Shaping a minibinder against a folate pathway enzyme

How does a small protein grip a surface where greasy side chains lie among hydroxyls and charges? It has to cover the hydrocarbon while compensating any polar group that it takes away from water. That is the problem at this site on 2-amino-4-hydroxy-6-hydroxymethyldihydropteridine pyrophosphokinase from Candidatus Marinimicrobia. All structures and outcomes here are predicted by a model, and none comes from an experiment.

The target sequence is: MTLVALSLGSNLDQPETQVRQALTRIEQVFTNFRASSLYLTQPVGGPDQPDFVNAGAVIETSLEPAALMTYFHKLEVEFGREPSPERNLPRTLDIDLIFYGNTIHDAPELTIPHPRFHERRFVLEPLAEIAPQLIDPLSGKTIRQLLIDCPDQHRVFRTSH

The 84-residue binder starts as: QNSRIYSKEEYAKILNSYKDEFDKVLKDPKPEDIKALLEKMLKHLGGSKETLKSLLKEGIKSDDSIIQAAGELYLGFYPIFIDN

Computed backbone of the complex, before any changes:
């Protein structure tokens, strides 16, 4: 089994409900599931839009990255994601693969680790809550170290439990 | 609907009978192929949705990495293709 780190986000159609429901679906499939608290965050780039609800998750899986991404993409479609060439638009659900064990993969359709996670406080804060010692295979830094070094100043609020 | 309860050994035999098809789909995963095999397994189990779900949960517990991965994948797609 391989340890996988995920980032989830939504800023449309009851974003807290969307993220909680997505986490529940993932928990029903994968063993050793852990999820962060929910976080209220400012959108990164793009047009003016509502704040996001974000969460991090860690799972263990025997699925290879292609099959895992096939599942997550279908789950996003179920939650009403529409394809768009523009990035950072409002979304009903977005599930990003952050780490897949120590894999380094650089291809247009799938980049592992996620290419911009280290610049995003809304990815790092939730993952630091549940897996602060997880190591980025590219930098050799822990998630905690990446969060300390993160240049992102956008506000990230952990919601009440 | 068939509500028969299968033993762990019976589930293992059924899962092993699909192992080559599981391996093929896992190497090139497409939603249409996943749906087709999930529906094939449902028919094999006499149309019993609960038995299919139990079969897939036993797959996740398998020591065989192909069957374990298939259990995860098909349990993930189960509510999308079977419960809708």
């Amino acid at each position: 089994m391989t340890l996988v780190a995920l980032s989830l986000g939504s800023n449309l159609d009851q974003p807290e409900t969307q993220v909680r429901q997505a986490l529940t679906r993932i928990e029903q499939v994968f063993t050793n599931f852990r999820a962060s608290s929910l976080y209220l965050t400012q959108p990164v780039g793009g047009p003016d839009q509502p704040d996001f609800v974000n969460a991090g998750a860690v799972i263990e899986t025997s699925l290879e990255p292609a099959a895992l991404m096939t599942y997550f993409h279908k789950l996003e479609v179920e939650f009403g994601r529409e394809p768009s060439p523009e990035r950072n638009l409002p979304r009903t659900l977005d599930i990003d693969l952050i780490f897949y064990g120590n894999t380094i993969h650089d291809a247009p359709e799938l980049t592992i680790p996620h290419p911009r996670f280290h610049e995003r406080r809304f990815v790092l804060e939730p993952l630091a809550e549940i897996a602060p010692q997880l190591i980025d295979p590219l930098s050799g830094k822990t998630i905690r170290q990446l969060l300390i070094d993160c240049p992102d100043q956008h506000r990230v609020f952990r919601t009440s439990h | 609907q068939n509500s028969r309860i299968y033993s762990k050994e019976e589930y293992a035999k059924i899962l092993n009978s699909y192992k080559d098809e599981f391996d093929k789909v896992l190497k090139d995963p497409k939603p249409e192929d996943i749906k087709a095999l999930l529906e094939k397994m449902l028919k094999h189990l006499g149309g019993s949705k609960e038995t299919l779900k139990s079969l897939l949960k036993e797959g996740i517990k398998s020591d065989d990495s192909i069957i374990q991965a298939a259990g995860e994948l098909y349990l993930g797609f189960y509510p999308i293709f079977i419960d809708n």

The binder's fourth helix supplies most of the starting interface, running from the target's Ser62 and Leu63 loop to the target helix bearing Thr70, Tyr71 and Lys74. Binder Pro29 and Pro31 also lean on that target helix. Each round mutates the parent sequence, meaning the best design so far, and is judged against it.

What happens with Ile5Lys and Lys13Glu, in a binder loop and the first helix, where neither old residue keeps contact with the target? The pair ranks better and joins the parent sequence. The new residues make no lasting contact either, so the interface does not explain the gain, and neither mutation can be credited alone.

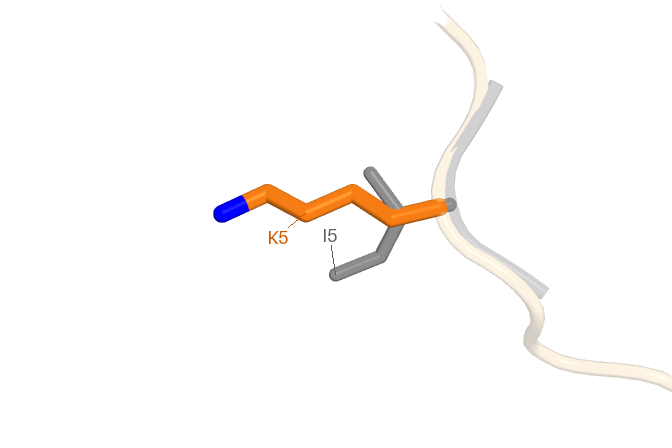
Ile5Lys is shown with the old side chain gray and the new one orange; target residues, blue in other close-ups, are too distant to appear. Only one of the repeated predictions is pictured each time, with dashes for its possible hydrogen bonds; the description keeps to bonds found in a majority of the models.

On the fourth helix, binder Gly76 only grazes target Arg25, Val29 and Tyr71, while binder Phe77 rests against Thr70, Tyr71 and Lys74. How do Gly76Met and Phe77Tyr fare? They come out far behind in the prediction and are dropped. The methionine reaches target Val29, Phe30, Leu63 and Tyr71, but the tyrosine loses Thr70, and binder Pro29 and Gln68 lose packing too. Added bulk may shift the binder's seating, so new contacts at one spot can cost others elsewhere.

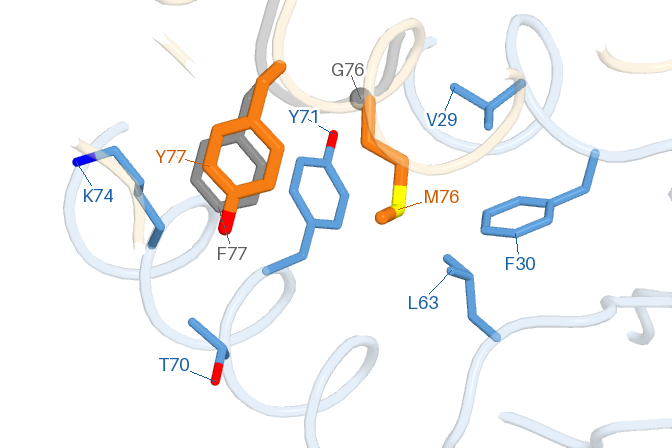
Gly76Met and Phe77Tyr appear with target Val29, Phe30, Leu63, Thr70, Tyr71 and Lys74.

Binder Glu72 lies against target Phe30, Thr61 and Leu63, hydrogen bonding to Thr61 and the Ser62 backbone, and its helix neighbor Leu73 touches Leu63. What do Glu72Met and Leu73Ile do? They rank far worse, and the parent sequence stays. The model cannot place this variant with confidence. Methionine cannot reproduce the carboxylate's hydrogen bonds, a plausible cause, though the beta-branched isoleucine may also suit the helix less well.

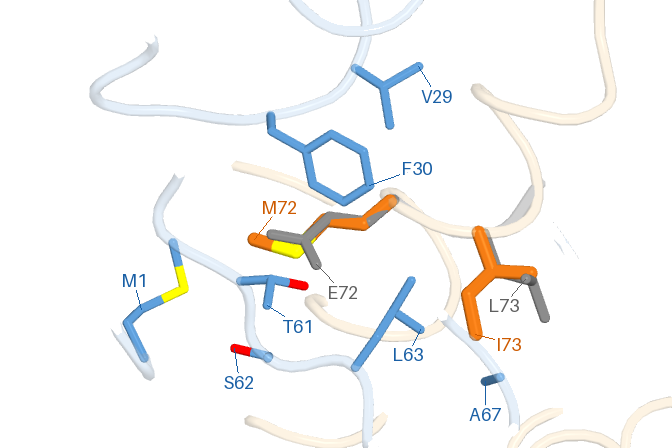
Glu72Met and Leu73Ile are laid onto the earlier pose, near target Phe30, Thr61, Ser62 and Leu63.

Near the binder's tail, Ile80 presses on target Lys74, and the terminal Asn84 has no stable partner. Where do Ile80Thr and Asn84Ser leave the design? It is far inferior by the score and is set aside. Thr80 touches and hydrogen bonds to target Glu78, but both it and binder Phe81 let go of Lys74. The new bond probably fails to repay the lost cover over the lysine's hydrocarbon stem.

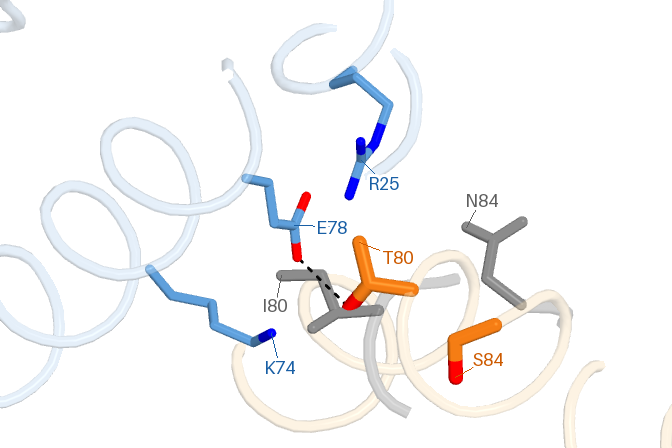
Ile80Thr and Asn84Ser are drawn with target Arg25, Lys74 and Glu78.

Binder Pro29 sits in a loop against target Ala66, Ala67 and Thr70. What if Pro29Ala accompanies Glu72Val, at the glutamate bonded to target Thr61 and Ser62? The combination is predicted to destabilize the complex greatly and is not kept. No reliable arrangement emerges. Valine's side chain offers no hydrogen bonds and alanine may loosen the loop, but their effects cannot be separated.

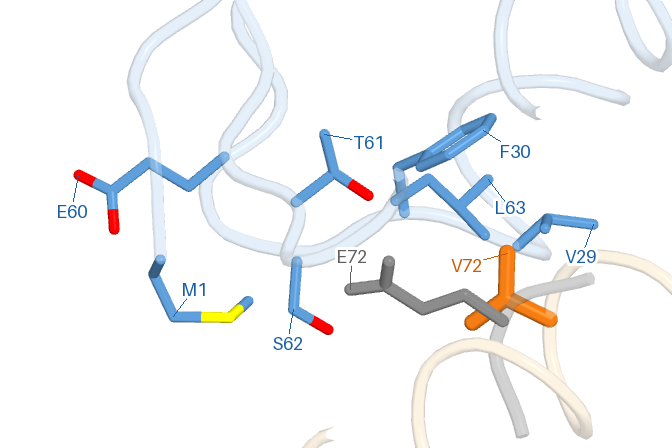
Glu72Val is shown with target residues including Phe30, Thr61, Ser62 and Leu63.

How does Phe77Tyr, at the ring touching target Thr70, Tyr71 and Lys74, behave alongside Asn84Gly at the binder's free end? This round ranks far worse, so neither mutation stays. Tyr77 still meets Tyr71 and Lys74 but trades packing against Thr70 for a hydrogen bond to its backbone, while Gly84 remains unengaged. Both Tyr77 variants fall behind, which suggests that a hydroxyl fits poorly here, although neither tests it alone.

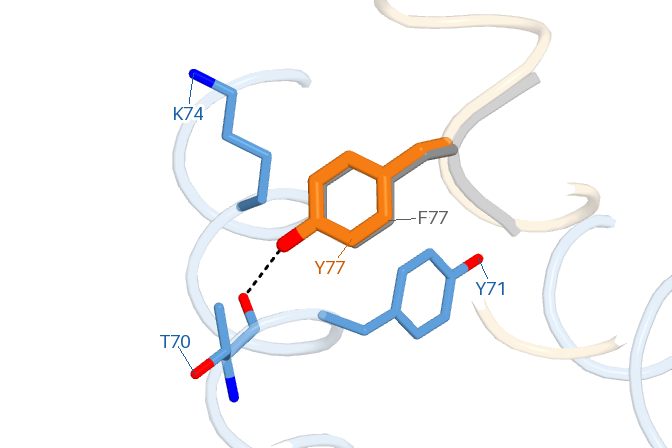
Phe77Tyr is shown beside target Thr70, Tyr71 and Lys74.

What comes of Glu72Ser with Phe77Trp, changing both the glutamate at target Thr61 and Ser62 and the ring spanning target Thr70 to Lys74? The parent sequence stays far ahead in the prediction. Ser72 touches target Phe30 and Leu63 and bonds instead to the Val29 backbone, while Trp77 retains only Lys74. Binder Ile60 finds target Thr31, but binder Pro29 and Pro31 leave Thr70. The shorter polar group and larger ring seem to reseat the binder.

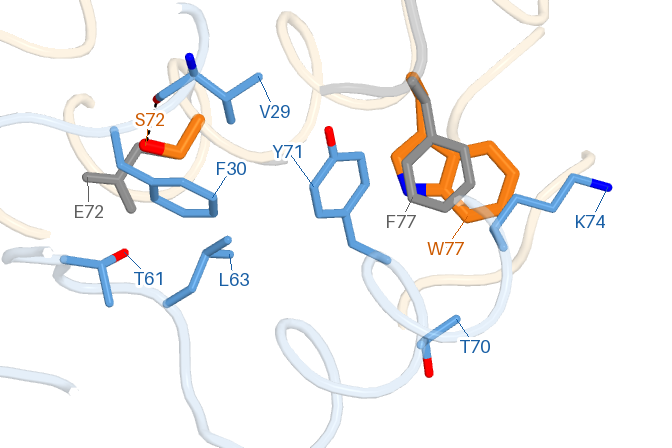
Glu72Ser and Phe77Trp appear with target Val29, Phe30, Thr61, Leu63, Thr70, Tyr71 and Lys74.

Binder Pro31, in the second helix, touches target Thr70, and binder Ala69, in the fourth, touches Ser62. What follows from Pro31Leu and Ala69Leu? The variant is far inferior by the score and is discarded. Its placement is uncertain, leaving no contacts to interpret, but leucine may be too large for one or both positions.

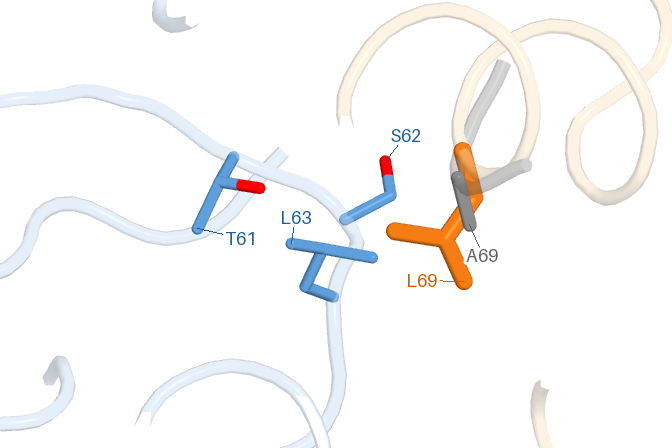
Ala69Leu is drawn with target Thr61, Ser62 and Leu63.

What does Glu72Arg do by itself, replacing the binder's partner for target Thr61 and the Ser62 backbone? It is predicted to destabilize the complex severely, and glutamate stays. The model again finds no trustworthy docking. This time position 72 is isolated, and the likely lesson fits methionine, valine and serine as well: the spot favors a hydrogen bond acceptor with glutamate's reach and charge, whereas arginine is a longer, positive donor.

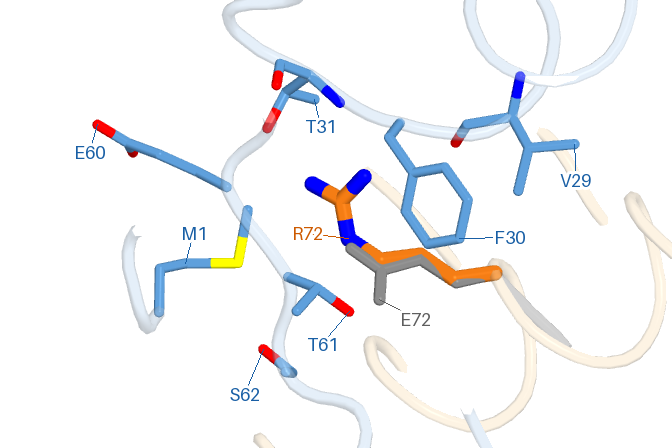
Glu72Arg is laid onto the earlier pose, near target Phe30, Glu60, Thr61 and Ser62.

Binder Phe81 lies against target Lys74, so what difference does Phe81Tyr make? It comes out ahead in the prediction and enters the parent sequence. Tyr81 touches the same lysine, and the contacts do not explain the gain. Perhaps the ring preserves the packing while its hydroxyl suits a partly wet edge.

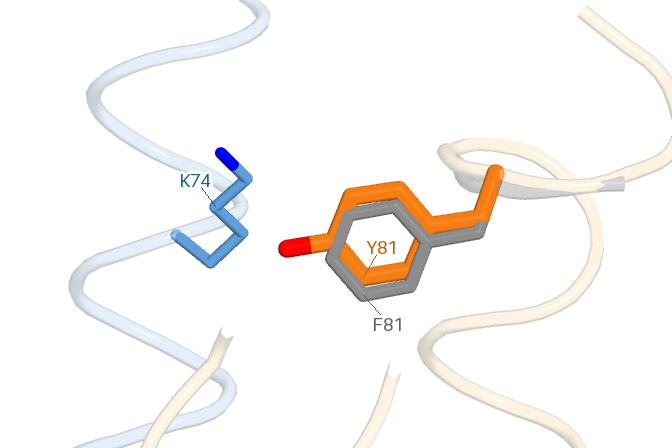
Phe81Tyr is shown beside target Lys74.

In the fourth helix, binder Tyr74 has no lasting target contact, and binder Pro79 touches target Arg25. How do Tyr74Phe and Pro79Phe compare with the parent sequence? They are superior by the score, and both are carried forward. Phe74 stays off the interface, while Phe79 settles against target Gln28 and Val29. Binder Leu75 gains target Val29 and binder Ile80 gains Tyr71, though binder Pro29 loses Ala66. Broader nonpolar packing and removal of a helical proline could both help, but a contribution from Tyr74Phe cannot be excluded.

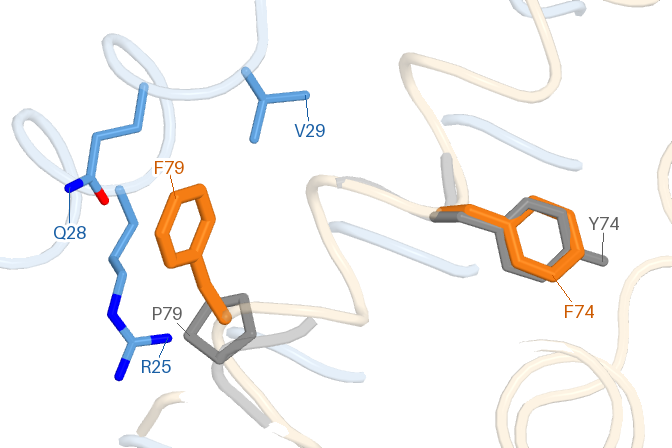
Pro79Phe and Tyr74Phe appear with target Arg25, Gln28 and Val29.

What about Phe77Asn alone, putting a small amide where the ring meets target Thr70, Tyr71 and Lys74? It ranks far worse, and phenylalanine remains. Asn77 hydrogen bonds to Lys74 and binder Phe79 picks up Arg25, but the ring's packing vanishes. Binder Pro29 and Pro31 also leave Thr70, and binder Leu73 leaves Leu63. Together with the tyrosine and tryptophan rounds, this suggests a need for a nonpolar ring of phenylalanine's size.

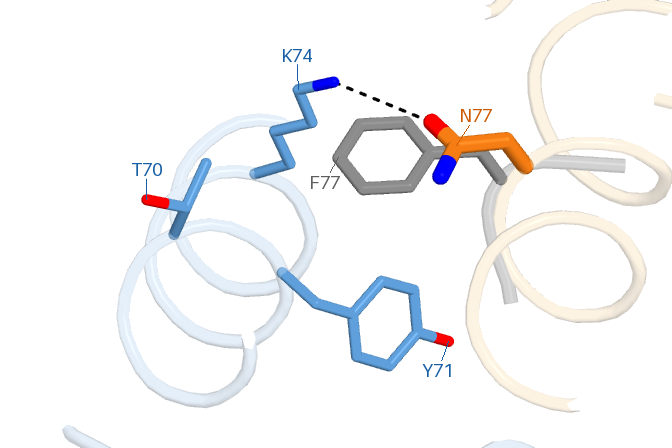
Phe77Asn is drawn with target Thr70, Tyr71 and Lys74.

Binder Asn16, in the first helix, has no regular target partner, while binder Tyr81 leans on Lys74. What results from Asn16Ser with the reversal Tyr81Phe? The ranking is about level, and the parent sequence is retained. Ser16 stays unengaged and Phe81 still touches Lys74. Either ring appears workable, so tyrosine's earlier advantage may be modest, or offset here by the serine.

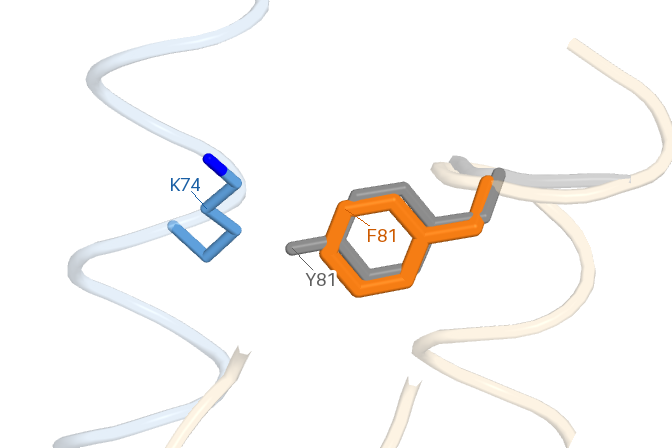
Tyr81Phe is shown beside target Lys74.

Binder Ile34, in the second helix, just brushes target Thr70, and binder Ile80 now nestles against target Tyr71, Lys74 and Leu75. How do Ile34Phe and Ile80Arg turn out? They fall far behind in the prediction and are dropped. No dependable complex is modelled. Arginine brings positive charge toward Lys74 and, like threonine earlier, replaces a nonpolar side chain, which may be the trouble, though the bulkier Phe34 could also interfere.

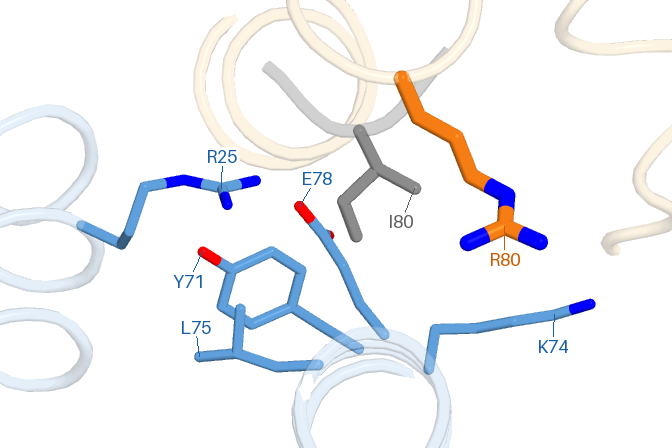
Ile80Arg appears with target Arg25, Tyr71, Lys74, Leu75 and Glu78.

Binder Gln68, in the fourth helix, touches target Met1 and Ser62 and hydrogen bonds to the serine. What is the effect of Gln68Val? It ranks about the same, and the parent sequence stands. Valine keeps touching Ser62 without the bond or the Met1 contact, so those interactions seem dispensable.

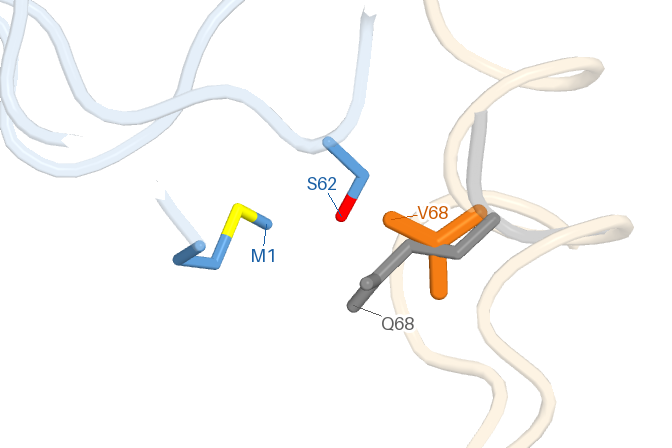
Gln68Val is drawn with target Met1 and Ser62.

The best design overall carries Ile5Lys, Lys13Glu, Tyr74Phe, Pro79Phe and Phe81Tyr. It ranks far better than the start, and its interface is predicted with confidence.

Its sequence is: QNSRKYSKEEYAEILNSYKDEFDKVLKDPKPEDIKALLEKMLKHLGGSKETLKSLLKEGIKSDDSIIQAAGELFLGFYFIYIDN

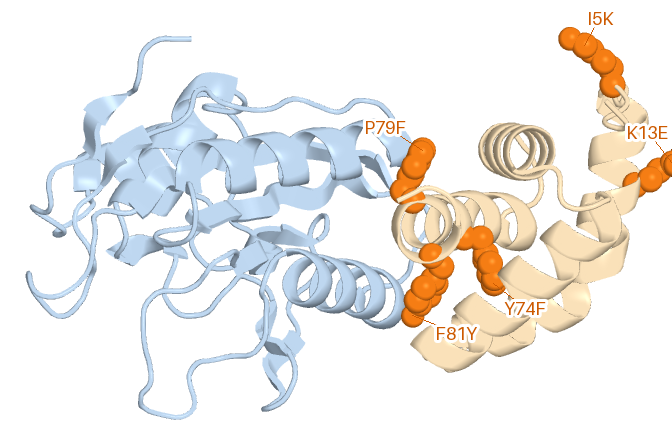
The whole final complex shows the target in pale blue, the binder in pale orange and the side chains that differ from the start as orange spheres.

What, then, does this target want? The predictions favor a binder helix anchored by Glu72, bonding to target Thr61 and the Ser62 backbone, and by Phe77, lying across target Thr70, Tyr71 and Lys74. They also favor nonpolar Ile80 and an aromatic residue at binder position 81 against that lysine. On the evidence of paired mutations, they favor binder Phe79 against target Gln28 and Val29, and keeping binder Pro29, Pro31, Ala69, Leu73 and Gly76. Binder position 68 is more forgiving.

The predictions disfavor replacing the carboxylate at binder position 72 or changing the size or polarity of 77, and probably adding bulk at 69 or 76 or polarity at 80. On this surface, a new hydrogen bond is not expected to make up for lost packing.